# Designing a minibinder for a metal-sensitive transcriptional regulator

An asparagine stands out among the leucines and isoleucines of this binding site, offering hydrogen bonds beside a greasy surface. It belongs to our target, a metal-sensitive transcriptional regulator from the Terrabacteria group. All structures and outcomes here are model predictions, not laboratory measurements.

The target sequence, possibly a single domain: MKCDITIVNRLKRTQGQVNGVLKLIDNQASCEDIVTQLKAIRSSVDRVIGLITTSNLVQKIEEINKVDLEGIDEALNLLIKSI

The starting 94-residue binder: SSEENEKMYKFLEELIEKMGELDKEKEEKEESGEYDPEEFKAKARKIFKEVAKKEGIPEDDVEKMENNIELFFGPGGFAAYLPVLEAIMAKLKQ

Folding the sequences together gives this model.
């Protein structure tokens, strides 16, 4: 699956962010700090969804048109960097 | 086949144009505070289906791709996904 190592690494980062929120709550951080961190987590999940959805579209077109899209790694890297 | 590739190429080409127009409308609605994400997702799905039908993409193939329409409204907006779509189009011409 294209982008699979990037997806895993982003999810591990997101897992760390969730653990960070739990520590903020345990340390009685303000609601504003907690919401800010939760918004960062939401954004991290949205990026993962975008990568998975794009990888799925590439795969579906490979299947439909019987083409090898192996050479689009540069375009995928540009997308990863943009989101 | 060469015919199937030509249909997919033309589908993607018109999809990029129409989604670019929709993206401009989205930006205007965001600036005016009138943006409704569900309205725009419905517009995008309609464009997707209409262009696919116009270019002769079989309905079964449309269904395989339809769930990916939300990527046009993901992080970075439509422009972030354009390089991937253009790379696919280049491969279809090979």
């Amino acid at each position: 699956m294209k982008c699979d190592i990037t997806i895993v690494n982003r999810l591990k980062r997101t897992q760390g962010q969730v653990n960070g929120v739990l520590k903020l709550i345990d340390n009685q951080a303000s609601c504003e700090d907690i919401v800010t961190q939760l918004k960062a987590i939401r954004s991290s999940v949205d990026r993962v969804i975008g990568l998975i959805t794009t990888s799925n579209l590439v795969q579906k077109i490979e299947e439909i048109n019987k083409v090898d899209l192996e050479g689009i790694d540069e375009a995928l890297n540009l997308l990863i960097k943009s989101i | 086949s060469s015919e199937e590739n030509e249909k997919m190429y033309k589908f993607l080409e018109e999809l990029i144009e129409k989604m670019g127009e929709l993206d401009k409308e989205k930006e205007e609605k965001e600036e005016s505070g009138e943006y409704d994400p569900e309205e725009f997702k419905a517009k995008a799905r309609k464009i997707f289906k209409e262009v696919a039908k116009k270019e002769g993409i079989p309905e079964d193939d449309v269904e395989k791709m339809e769930n990916n329409i939300e990527l046009f409204f993901g992080p970075g907006g439509f422009a972030a996904y354009l390089p991937v779509l253009e790379a696919i189009m280049a491969k279809l011409k090979q």

The binder meets the target through helices 1, 3 and 4 and a loop. Each variant adds binder mutations to the running best, which begins as this starting design.

1. How do G76A and A87P rate as changes to binding? Harmful, most likely. In the loop, alanine 76 rests against target I83, but proline 87 in helix 4 gives up the original alanine's contact with target I72. Proline lacks a backbone NH and may distort the helix.

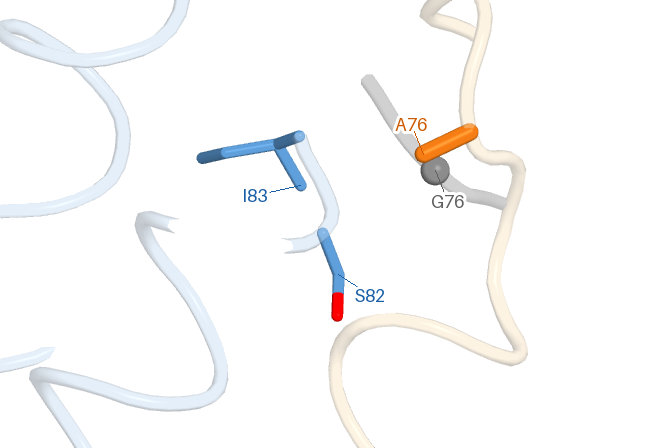
G76A near target S82 and I83, with the old side chain gray, the new one orange and target residues blue. Here and below, any dashes link polar atoms that lie close in one sampled model; a bond that most other predictions lack is treated as absent in the text.

2. What happens to binding with P75V and V84E? It likely drops sharply, and no reliable complex emerges. The original loop proline touches target D46, R47 and I83, while the helix 4 valine nestles among target T54, A75, L76 and L79. Burying a charge among those mostly nonpolar residues is plausibly costly.

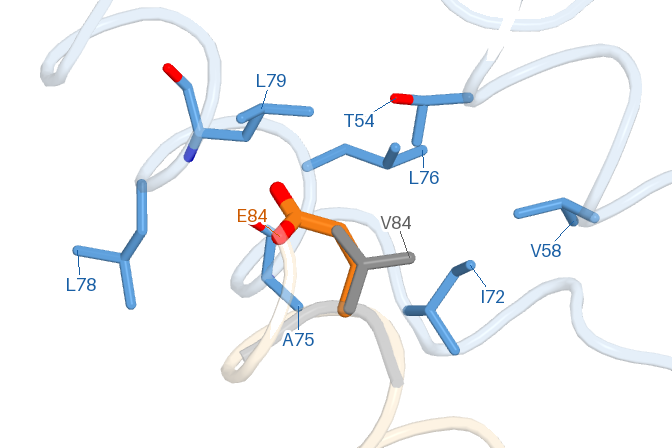
V84E overlaid on the earlier pose, among target T54, A75, L76 and L79.

3. Is binding diminished by K91H and L92F? No, it is predicted to hold steady. On helix 4, histidine trades target G71 for V67, and phenylalanine reaches beyond target N65 to I61 and L69. Helix 1 loses its hydrogen bonds to target N65, perhaps cancelling the gain. Neither mutation is kept.

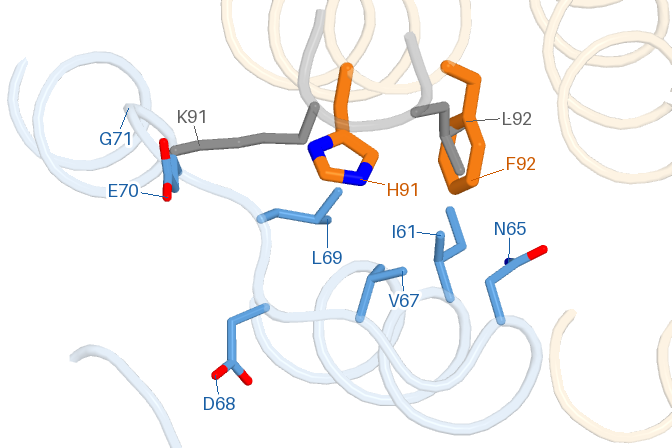
K91H and L92F near target I61, N65, V67 and L69.

4. Would A80L and P83E hurt how the binder sticks? Yes, they are predicted to hurt badly. The original helix 4 residues only graze the target, alanine near L79, S82 and I83, and proline near A75 and L78. With no dependable pose for the variant, contacts cannot explain the loss.

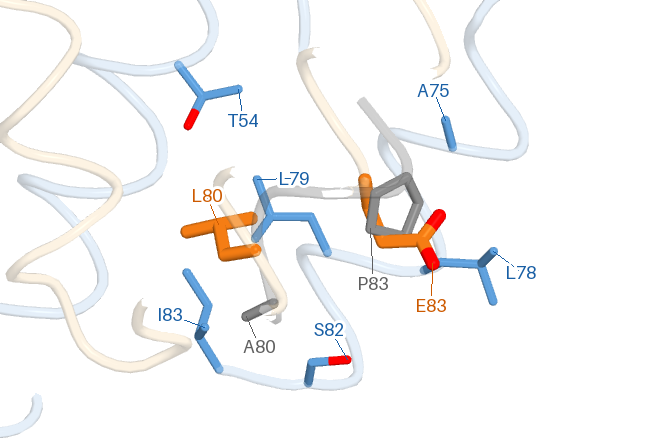
A80L and P83E overlaid on the earlier pose, near target A75, L78, L79 and S82.

5. Suppose M65Q and A80R are present: is this a poorer binder? Yes, a far poorer one in the prediction, with no settled placement. The helix 3 methionine lies against target L57, I61 and I64, a greasy patch that probably suits glutamine poorly. The bulky arginine on helix 4 may contribute too.

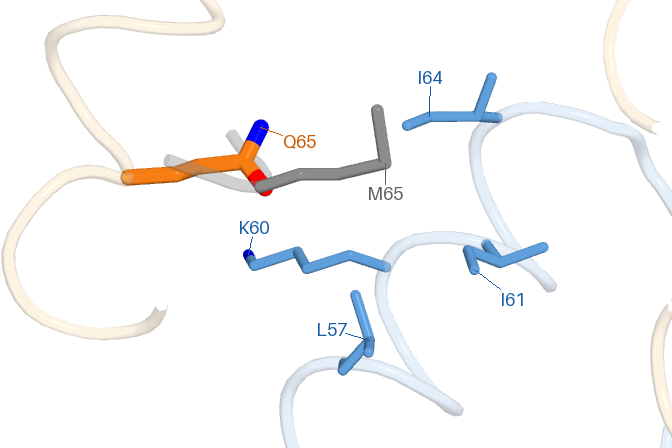
M65Q overlaid on the earlier pose, near target L57, K60, I61 and I64.

6. How do L12A and L92I rate? Very harmful, most likely, leaving the binding geometry uncertain. Binder L12 in helix 1 only brushes target I61, while binder L92 in helix 4 meets target N65. Trimming one leucine and rebranching the other might disturb how these helices sit.

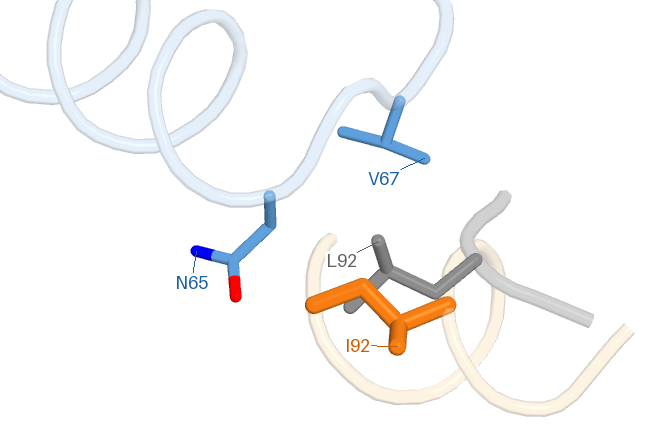
L92I beside target N65 and V67.

7. What happens to binding with L85F and I88R, both in helix 4? It likely falls steeply, and no convincing pose is found. Binder L85 skims target L57, while binder I88 fits against target I61 and L69. Arginine would bring charge into that hydrophobic contact, and phenylalanine may crowd its neighbors.

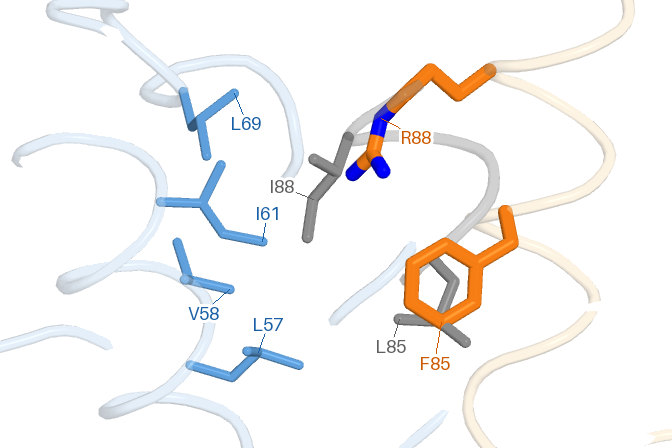
I88R and L85F overlaid on the earlier pose, near target L57, V58, I61 and L69.

8. Is binding diminished by M8G and L92V? Yes, greatly, according to the model, which cannot place the binder reliably. The helix 1 methionine covers target I64 and N65. Glycine removes that side chain and may loosen the helix, while valine shortens helix 4's reach toward target N65.

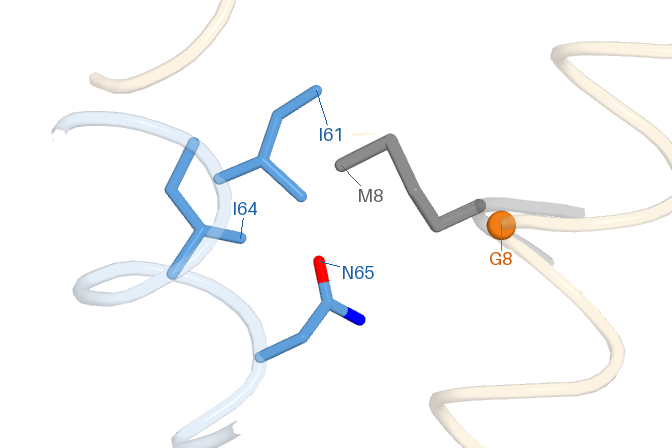
M8G overlaid on the earlier pose, near target I61, I64 and N65.

9. Would N5M and N68E hurt binding? No, they likely have no real effect. In helix 1, methionine exchanges a hydrogen bond to target N65 for packing against N65 and V67. In helix 3, glutamate exchanges a hydrogen bond to target N56 for a salt bridge with target K60. The trades may balance, and the running best stands.

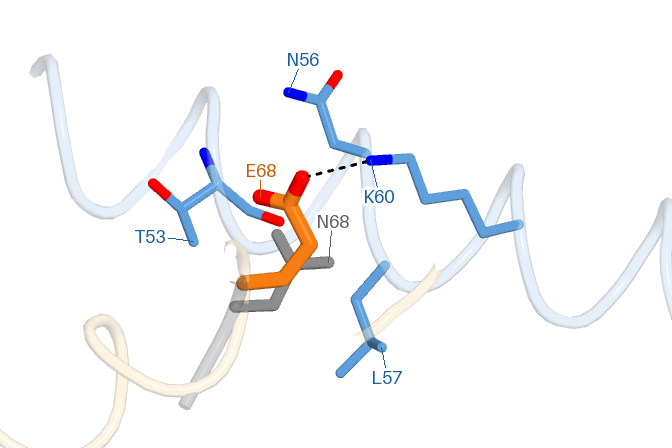
N68E among target T53, N56, L57 and K60.

10. Suppose the binder carries K64Y and K91Y: does it bind less well? Yes, much less well, the model predicts, with no trustworthy pose. The helix 3 lysine leans on target I64, and the helix 4 lysine on target L69 and G71. Rigid rings may fit poorly where flexible chains lie.

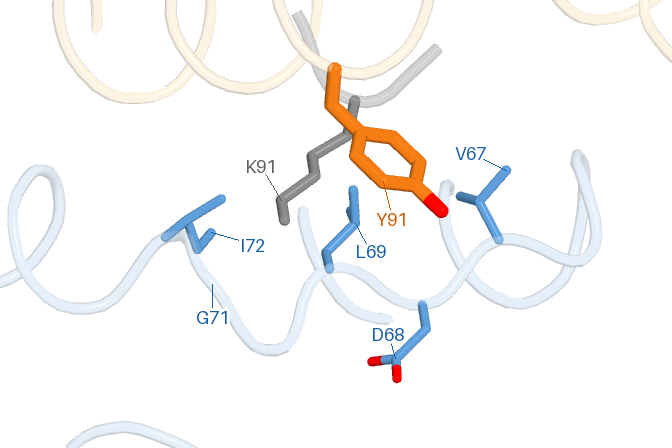
K91Y overlaid on the earlier pose, near target V67, L69 and G71.

11. How do D61M and A80S rate? Harmful, most likely. The helix 3 aspartate touches target I64, and the helix 4 alanine sits at the interface's edge. Methionine might seem a natural partner for isoleucine, but the variant's pose is unresolved and the cause unclear.

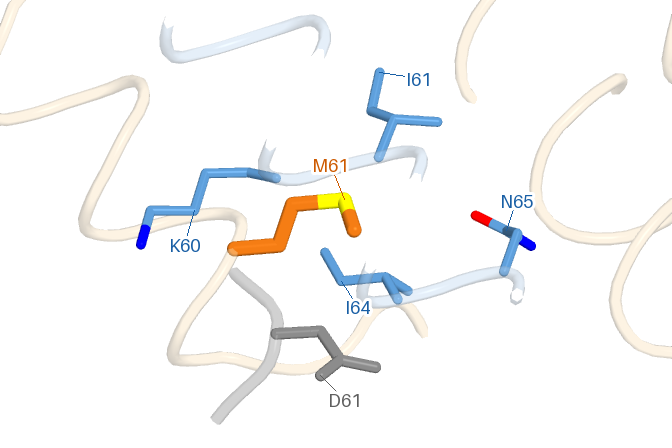
D61M overlaid on the earlier pose, near target K60, I61, I64 and N65.

12. What happens to binding with F73D and V84L? It likely goes down, with no clear docking arrangement. Binder F73 in helix 3 has no lasting target contact, so aspartate may act through the binder's fold. Leucine keeps position 84 hydrophobic but may fit awkwardly beside target L76 and L79.

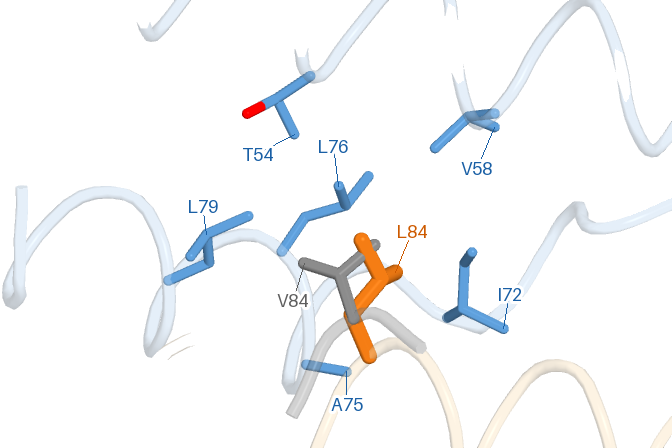
V84L among target T54, A75, L76 and L79.

13. Is binding diminished by N68S and L82K? No, it is predicted to be enhanced, and this becomes the running best. Serine in helix 3 keeps asparagine's contact with target L57 but releases T53 and N56, hydrogen bond included. Binder L71 now reaches target T54, and binder L92 reaches target V67. A smaller residue may let the helices settle, though position 82 in helix 4, with no steady target contact before or after, could help indirectly.

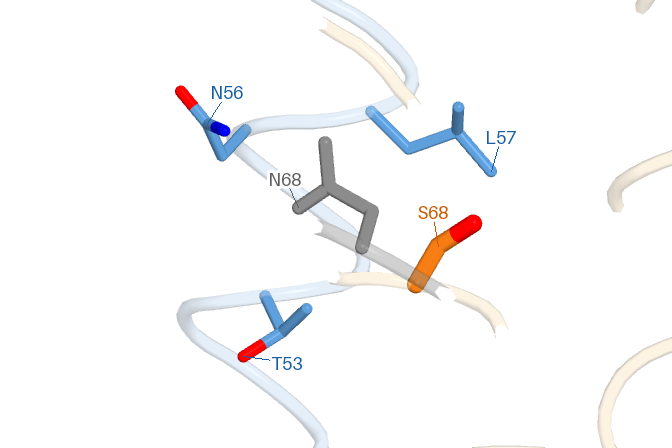
N68S beside target T53, N56 and L57.

14. Would E4N and K64E hurt how the binder sticks? No, there is likely little effect, and the pair is set aside. Position 4 in helix 1 keeps its backbone hydrogen bond to target N65. Glutamate 64 forms a salt bridge with target K60 but leaves target I64, and binder L71 loses target T54, possibly offsetting the new attraction.

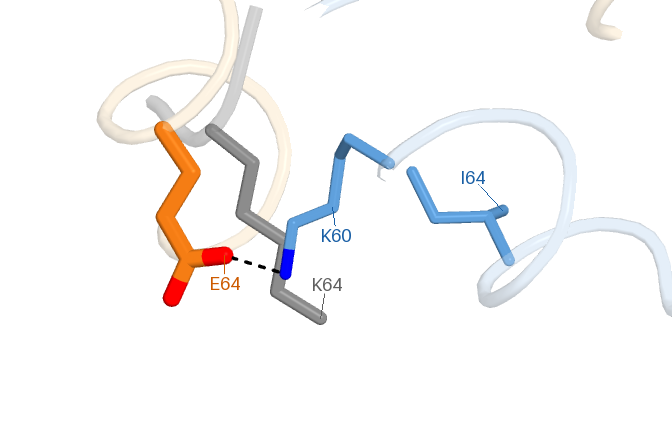
K64E beside target K60 and I64.

15. Suppose helix 4 carries A80G and L92F: is the binder poorer? Yes, it is predicted to be. Phenylalanine adds target I61 and L69 to leucine's contacts, but the binder's contacts with target T54, R47 and G71 thin out elsewhere. Glycine, still only skimming the target, may weaken the helix.

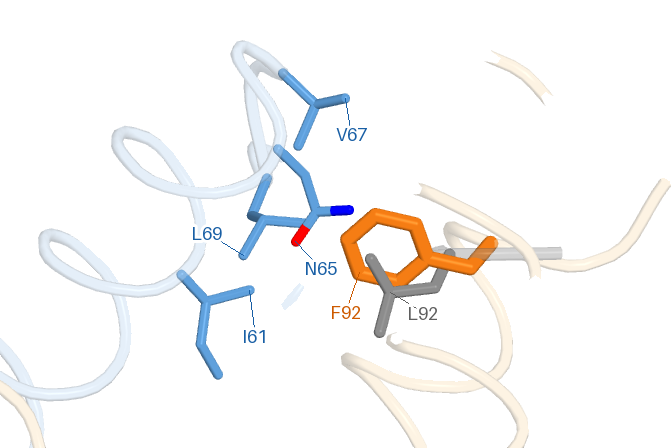
L92F among target I61, N65, V67 and L69.

16. How do K64E and G74I rate? Beneficial, most likely, and both join the running best. Target K60 now forms salt bridges with binder E64 and D61. The loop isoleucine reaches target D46, where glycine makes no stable contact, and binder F48 gains target L57, although some packing is lost elsewhere. Since K64E appears neutral alongside E4N, G74I or the combination may matter, but neither is tested alone.

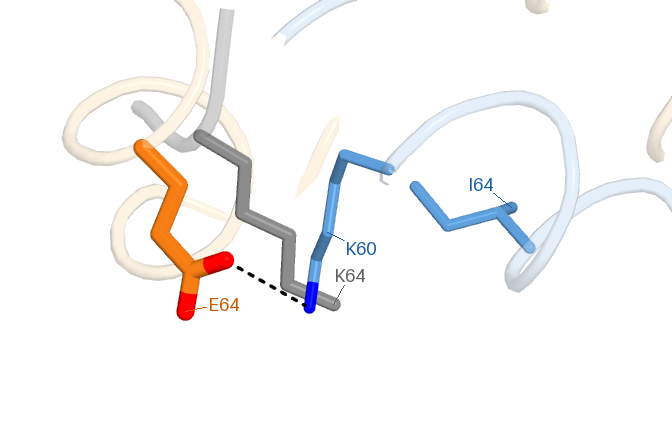
K64E with target K60 and I64.

17. What happens to binding with N5M and F48W? It likely drops a long way. In helix 2, tryptophan all but loses phenylalanine's contact with target L57, and binder N67 lets go of target T53. Methionine again lies against target N65 and V67. Its tolerance in variant 9 suggests, without proving, that the larger ring is the problem.

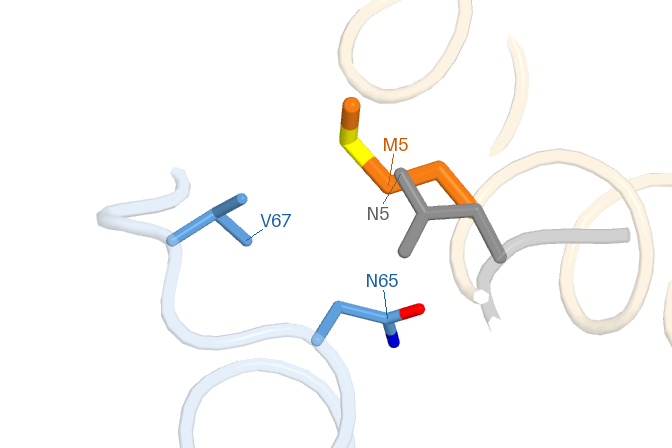
N5M beside target N65 and V67.

18. Is binding diminished by E4N and A80P? Yes, severely, in the prediction. Position 4 retains its backbone hydrogen bond, while position 80 shifts from target L79 to S82 and I83. Binder F48 loses target L57, and binder D61 loses its salt bridge to target K60. Proline may reshape helix 4 and shift the wider interface.

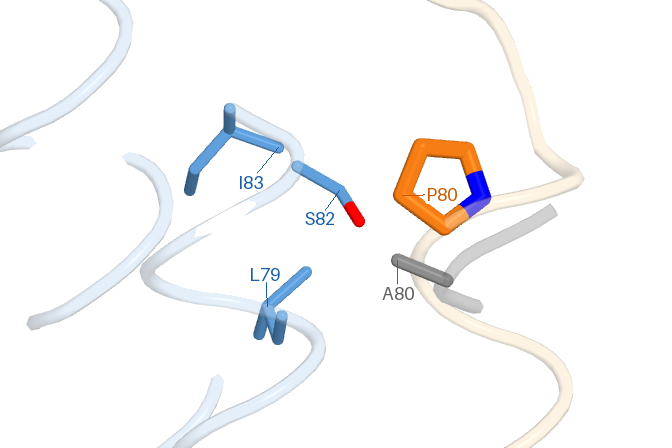
A80P near target L79, S82 and I83.

The overall best is variant 16, which carries K64E, N68S, G74I and L82K. It is predicted to bind far better than the start, with a confidently modelled interface.

Its sequence: SSEENEKMYKFLEELIEKMGELDKEKEEKEESGEYDPEEFKAKARKIFKEVAKKEGIPEDDVEEMENSIELFFIPGGFAAYKPVLEAIMAKLKQ

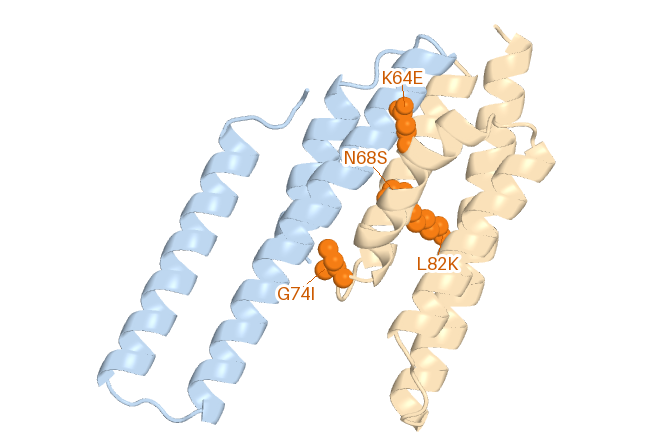
The final complex, with the target pale blue, the binder pale orange and side chains that differ from the start as orange spheres.

So what does this target want? The predictions favor a hydrophobic center, with binder M8, L12, F48, M65 and I88 covering target L57, I61, I64 and L69. Binder L71, A80, V84 and A87 extend that surface to target I80, L79, L76 and I72. Around it, they favor hydrogen bonds from helix 1 to target N65 and acidic residues at binder positions 61 and 64 facing target K60. The best design also has a small serine at 68 and an isoleucine at 74, though each arrives with a partner mutation.

Because mutations come in pairs, the cautions are inferences. The predictions disfavor charged or polar replacements at binder positions 65, 84 and 88, new glycines or prolines in helices, and a larger ring at 48. Every variant that replaces binder A80 is predicted to bind worse, so alanine is the safest choice there.